Editing a nanobody against the sulfurtransferase subunit TusB

The target is sulfurtransferase complex subunit TusB from a Pseudomonadales bacterium.

Target sequence: MSTLHIINKQLPAQGLSACLRVMRPGDAILLIEDGVYLCATEPIAALPDTVHCHVLQEDLQARGLALPVAADNCQMVNYTGFVTLVCSHSRSLGWC

Starting nanobody, numbered sequentially along the chain: QVQLVETGGGLVQTGGSLRLSCKASGRTSNIRGMGWFRQAPGKERDFVAKIQWYKGIATYADSVKGRFTISRDNASNMVYLLMNNLKPEDTAVYYCAAKVIIFDSDGNSYFKYYWGQGTQVTVSS

Predicted starting complex, target first:
Amino acid sequence: MSTLHIINKQLPAQGLSACLRVMRPGDAILLIEDGVYLCATEPIAALPDTVHCHVLQEDLQARGLALPVAADNCQMVNYTGFVTLVCSHSRSLGWC
Amino acid sequence: QVQLVETGGGLVQTGGSLRLSCKASGRTSNIRGMGWFRQAPGKERDFVAKIQWYKGIATYADSVKGRFTISRDNASNMVYLLMNNLKPEDTAVYYCAAKVIIFDSDGNSYFKYYWGQGTQVTVSS
């Protein structure tokens, strides 16, 4: 069973770290909306290789951003990739 | 594509030190991380240490914490592994690895890992 963790807002570092502690191998993170600002933060950078972090291209573009080079652990997905991620995981969990 | 070449392996006594080096060449602008793995005879390849290319955050296997230090030099495309207080259990082939981001034509991206040929480290009793 794998979970897609969707984060759509900026979280304080403590809150983000707490969210990340519940992740298991095979889980993924998807950063959307204002969550896209998290992709270069230390808690995301510290993720184990067994957890994949994704950021929505369209939400970066909407904010005038490119994927930062400092976001060493983040991959970009477009809307089609977003749908594929949702469909390829057993469940999704929002962190609003 | 990225090519990786390891140097610095060799024979050392228990308690000794070695410094491994790995040079990346080719399309290095998309490197996002580099690291070291090792494989002892008859065993699976094990994680040793990794370092994020831009943020510089290092992560270590528990078995090497406090003894090994990973570092990188972005300008020269080098990653280093300083191995102190070596033990016979550290004997293995050490492989350099690079995590590279690949962008496809649709705006998606994924990570691809490139590997060196390995360098032998032997720690004698």

All structures and outcomes here come from computation, and none is measured experimentally.

The first mutant combines R32Y, G107A and S109N in the nanobody. Its predicted affinity is far lower, so the starting design remains the running best. Originally, R32 in CDR1 rests against target V69 and D72. In CDR3, G107 grazes target Q57 and M76, while S109 hydrogen-bonds with target Q75 and M76. The mutant has no reliable modelled pose, and the loss cannot be assigned to one edit.

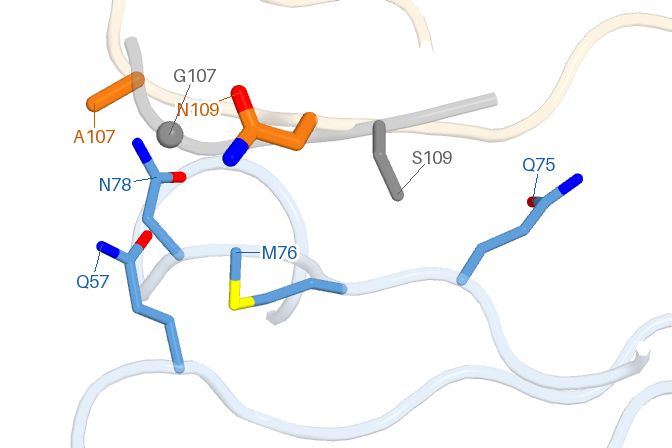
S109N and G107A near target Q57, Q75, M76 and N78, with old side chains gray, new ones orange and target residues blue. The close-ups each come from a single predicted structure, whose polar contacts are dashed; the discussion ignores those that don't recur across predictions.

Y54N with F111L ranks lower than the starting design. Y54 in CDR2 lies against target V69 and A70, and F111 in CDR3 covers target N73, C74 and Q75. Both edits replace an aromatic ring with something smaller, which may cost packing surface, though the mutant's placement is too uncertain to tell.

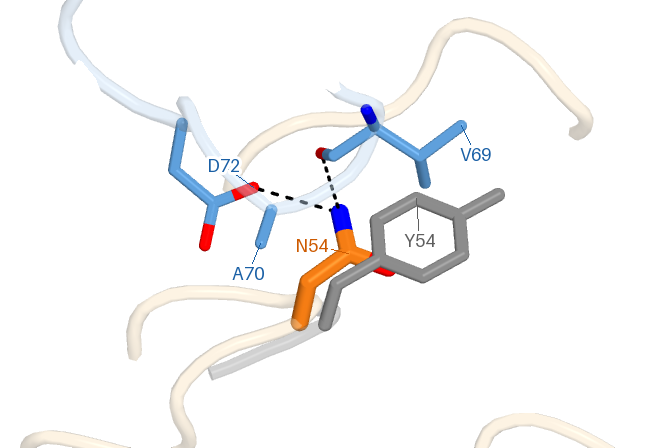
Y54N beside target V69, A70 and D72.

The single edit Q52R gives higher predicted affinity and becomes the running best. The CDR2 glutamine hydrogen-bonds to the backbone of target A45 and packs against A45 and D72. Arginine keeps those contacts, reaches target N73 and forms a salt bridge with D72. A longer, positively charged side chain appears to suit this acidic spot. Elsewhere, nanobody N108 gains packing against target N78, while F111 loses contact with target N73.

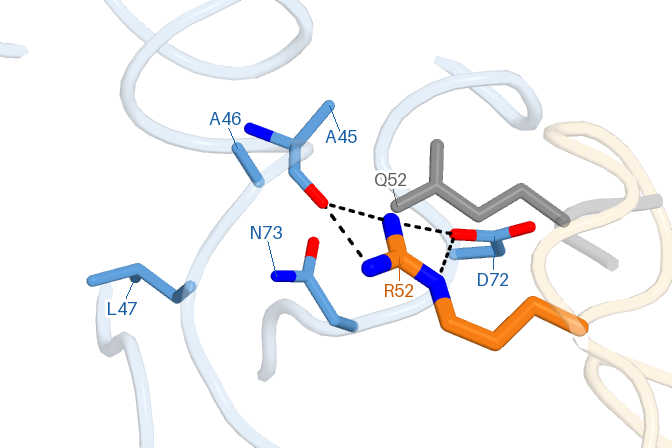
Q52R with target A45, A46, L47, D72 and N73.

Adding G107M and S109I makes the design rank far lower, and both are dropped. Nanobody G107 sits close to target Q57, M76, V77 and N78, and S109 bonds with the strand containing target Q75 and M76. No dependable pose emerges. Larger side chains may crowd this strand, and isoleucine lacks serine's hydrogen-bonding hydroxyl.

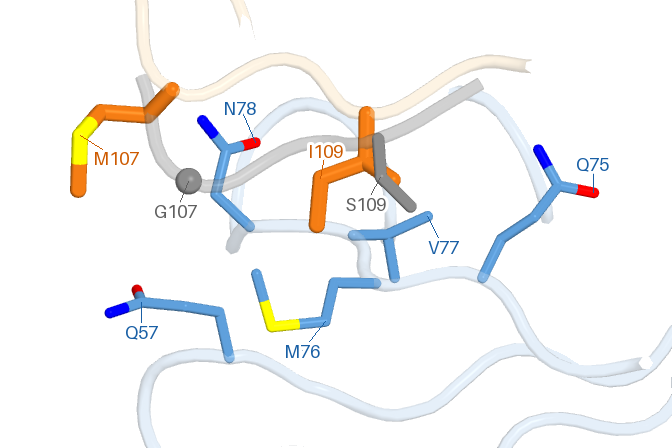
S109I and G107M, laid onto the earlier design's pose, near target Q57, Q75, M76, V77 and N78.

With G107E, S109L and Y110R, predicted affinity falls far below that of the running best. Nanobody Y110 only brushes target Q75, while the other edits again enlarge small residues beside target M76. Crowding is plausible, but so is an effect of the new charges, and the mutant's contacts cannot be established.

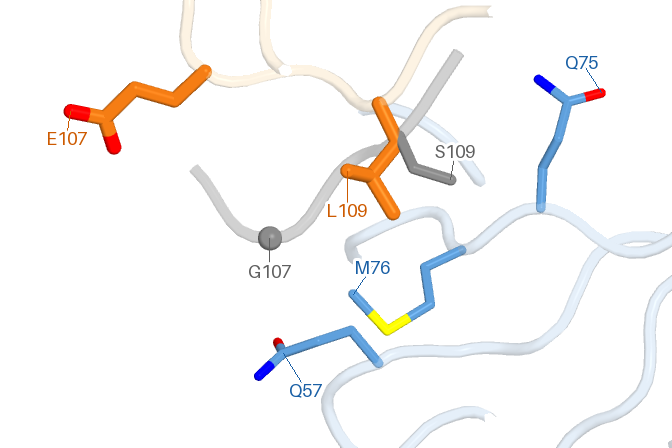
S109L and G107E, laid onto the earlier design's pose, near target Q57, Q75 and M76.

The mutant carrying K55Y, D106K and F111T ranks higher and takes over as the running best. In CDR2, K55 hydrogen-bonds to the backbone of target A40 and touches A45. Tyrosine adds a bond to the backbone of target E42 and spreads its packing across A40, T41, E42 and A45, while keeping the backbone bond to D72. In CDR3, K106 retains the aspartate's backbone bond to target N78, and T111 keeps little of the phenylalanine's contact with target Q75.

Nearby, nanobody R52 switches its salt bridge from target D72 to D49 and bonds to the backbone of L47. Nanobody I57 gains packing on target A45, while R32 loses target V69 and N108 loses a hydrogen bond to target N78. The broad contact of Y55 is a likely contributor to the gain, but no edit is isolated.

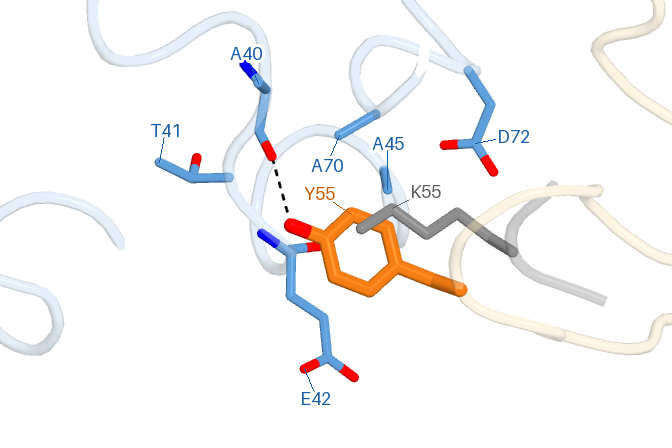
K55Y with target A40, T41, E42, A45, A70 and D72.

K99R leaves the ranking essentially unchanged and is not kept. In the running best, this CDR3 lysine has no persistent contact with the target. Arginine reaches the backbone of target D72, and nanobody T111 gains a hydrogen bond to target Q75. Extra hydrogen bonds need not raise predicted affinity, perhaps because they replace bonds to water.

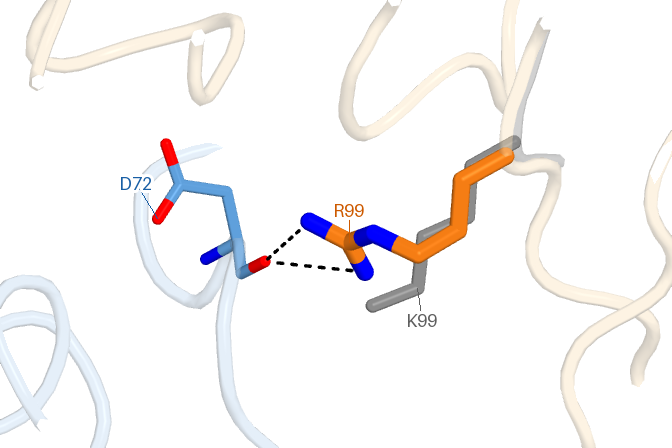
K99R near target D72.

On its own, N108Y sends predicted affinity far lower. The CDR3 asparagine packs against target N78 and hydrogen-bonds to its backbone, whereas the tyrosine mutant cannot be placed with confidence. This loss belongs to a single edit, and it suggests that the site suits a compact amide better than a bulky ring.

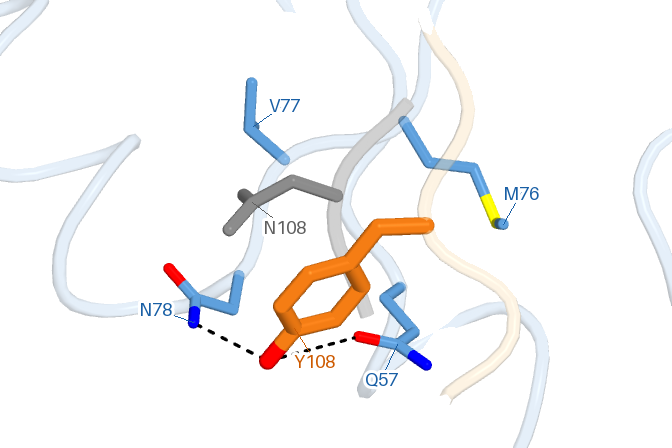
N108Y near target Q57, M76, V77 and N78.

The pair G107L and Y110I ranks far below the running best. Both original residues touch the target only lightly, G107 around Q57 and M76 and Y110 at Q75, so their contacts do not explain the drop. The new pose is unresolved. Glycine may permit a close approach or a loop shape that other residues cannot.

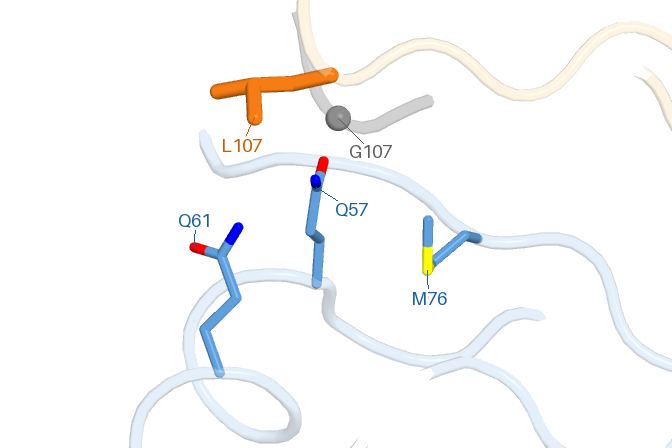
G107L near target Q57, Q61 and M76.

For Y55S together with S109N, predicted affinity is much lower. Serine is too short to reproduce the tyrosine's spread over target A40, T41, E42 and A45, and asparagine may disturb the bonds between nanobody position 109 and target M76. Either could matter, and there is no trustworthy pose to distinguish them.

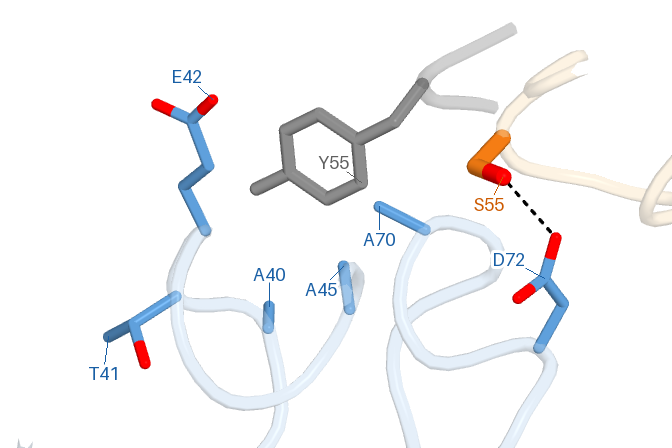
Y55S with target A40, T41, E42, A45, A70 and D72.

K99H and T111F together rank higher, and both enter the running best. Like the lysine, nanobody H99 makes no lasting target contact. The restored F111 packs against target N73, C74 and Q75, where threonine only skims Q75. Meanwhile, nanobody W53 loses a backbone bond to target D72, and Y54 stops packing against it. Recovered aromatic packing is the simplest explanation, although an indirect contribution from H99 remains possible.

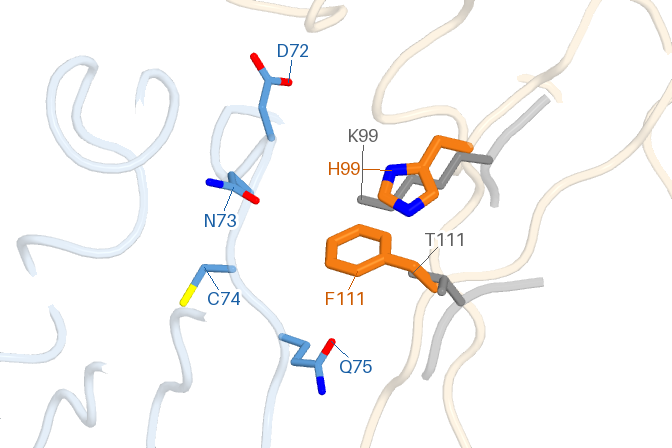
T111F and K99H with target D72, N73, C74 and Q75.

A mutant with S29R, R52F and Y54L has far lower predicted affinity and no convincing pose. S29 in CDR1 has no regular target contact, but R52 forms a salt bridge with target D49 and hydrogen-bonds to A45, L47 and N73. Phenylalanine's side chain can supply none of these bonds. Leucine also removes the nanobody ring resting on target A70, so the loss may be shared.

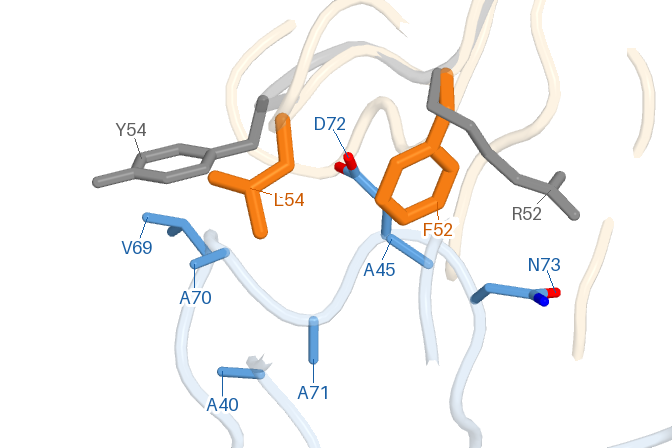
R52F and Y54L, laid onto the earlier design's pose, near target A40, A45, V69, A70, A71, D72 and N73.

Combining S29D, Y55N and G107D ranks far lower. Asparagine can hydrogen-bond but lacks the reach of Y55 across target A40 to A45. The aspartates add negative charge, one at the non-contacting S29 and one at G107 beside target M76. With the binding mode uncertain, these effects cannot be separated.

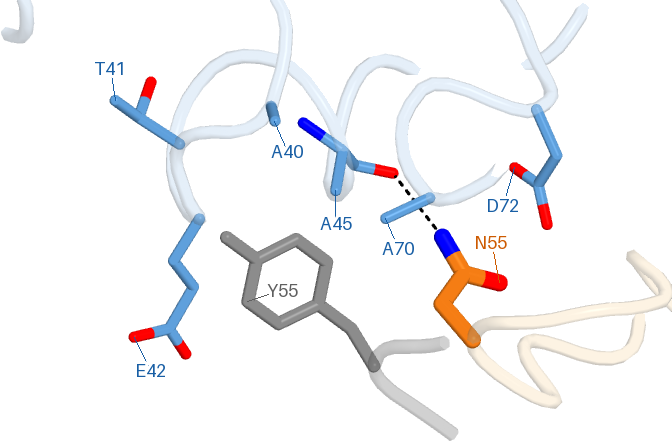
Y55N with target A40, T41, E42, A45, A70 and D72.

Predicted affinity is far lower with Y55L and F111H. Leucine offers nonpolar surface, but its side chain cannot bond to the backbone of target A40 or E42. Histidine puts a smaller, more polar ring where F111 meets target N73, C74 and Q75. Both may weaken the fit, although no clear pose confirms this.

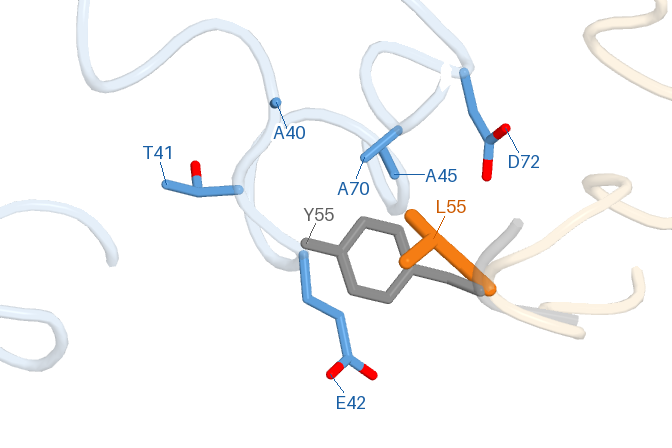
Y55L, laid onto the earlier design's pose, near target A40, T41, E42, A45, A70 and D72.

K50R, Y55L and S109L yield a mutant that ranks much lower. K50 in CDR2 forms a salt bridge with target D49, and arginine preserves its charge. The leucines remove hydroxyls near target E42 and M76, which seems the likelier problem. The mutant has no settled pose, and K50R cannot be judged separately.

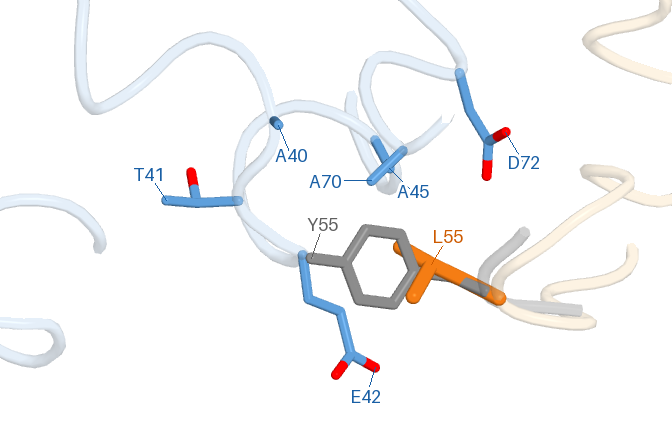
Y55L in this triple mutant, laid onto the earlier design's pose, near target A40, T41, E42, A45, A70 and D72.

The combination F103S, S109N and F111P has much lower predicted affinity. It removes the CDR3 rings that pack against target L67 and M76 and against N73, C74 and Q75, and it alters the serine bonded to M76. Proline also restricts the backbone. These changes may undo the loop's fit, but the modelled placement is unreliable.

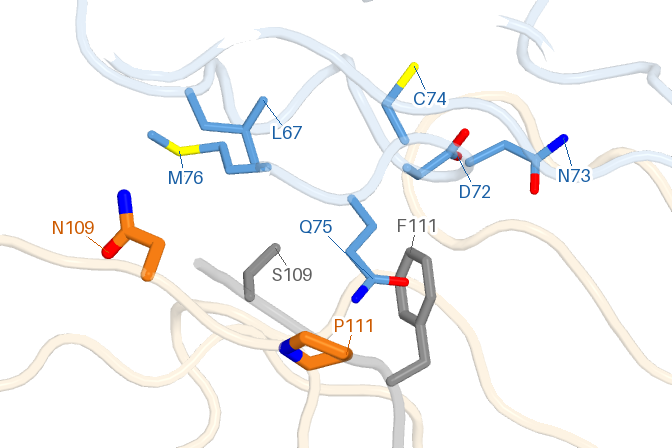
S109N and F111P near target L67, D72, N73, C74, Q75 and M76.

The best design overall carries Q52R, K55Y, K99H and D106K, with F111 back in place. It ranks far higher than the starting nanobody, and its predicted interface is moderately confident.

Final sequence: QVQLVETGGGLVQTGGSLRLSCKASGRTSNIRGMGWFRQAPGKERDFVAKIRWYYGIATYADSVKGRFTISRDNASNMVYLLMNNLKPEDTAVYYCAAHVIIFDSKGNSYFKYYWGQGTQVTVSS

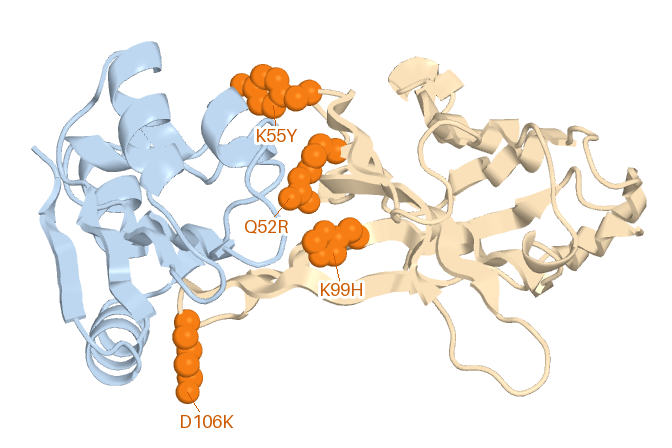
The whole final complex, with the target pale blue, the nanobody pale orange and side chains that differ from the start as orange spheres.

Against TusB, the predictions favor a positively charged, aromatic CDR2. Nanobody position 52 prefers arginine to glutamine and joins K50 at target D49. Tyrosine at nanobody position 55 combines packing and backbone hydrogen bonds around target A40 to A45, supported by Y54 on target A70 and I57 on target A45 and A46. In CDR1, R32 rests on target V69 and D72.

In CDR3, the predictions favor keeping the rings of F103 and F111 against target L67 and N73 to M76, with small or compact residues between them: G107, N108 bonded to target N78, and S109 bonded to target M76. The separate value of H99 and K106 is unknown. The clearest edit to avoid is N108Y. Every mutant that enlarges G107 or S109, or replaces Y55 with a smaller residue, also ranks far lower, though always in combination with other edits.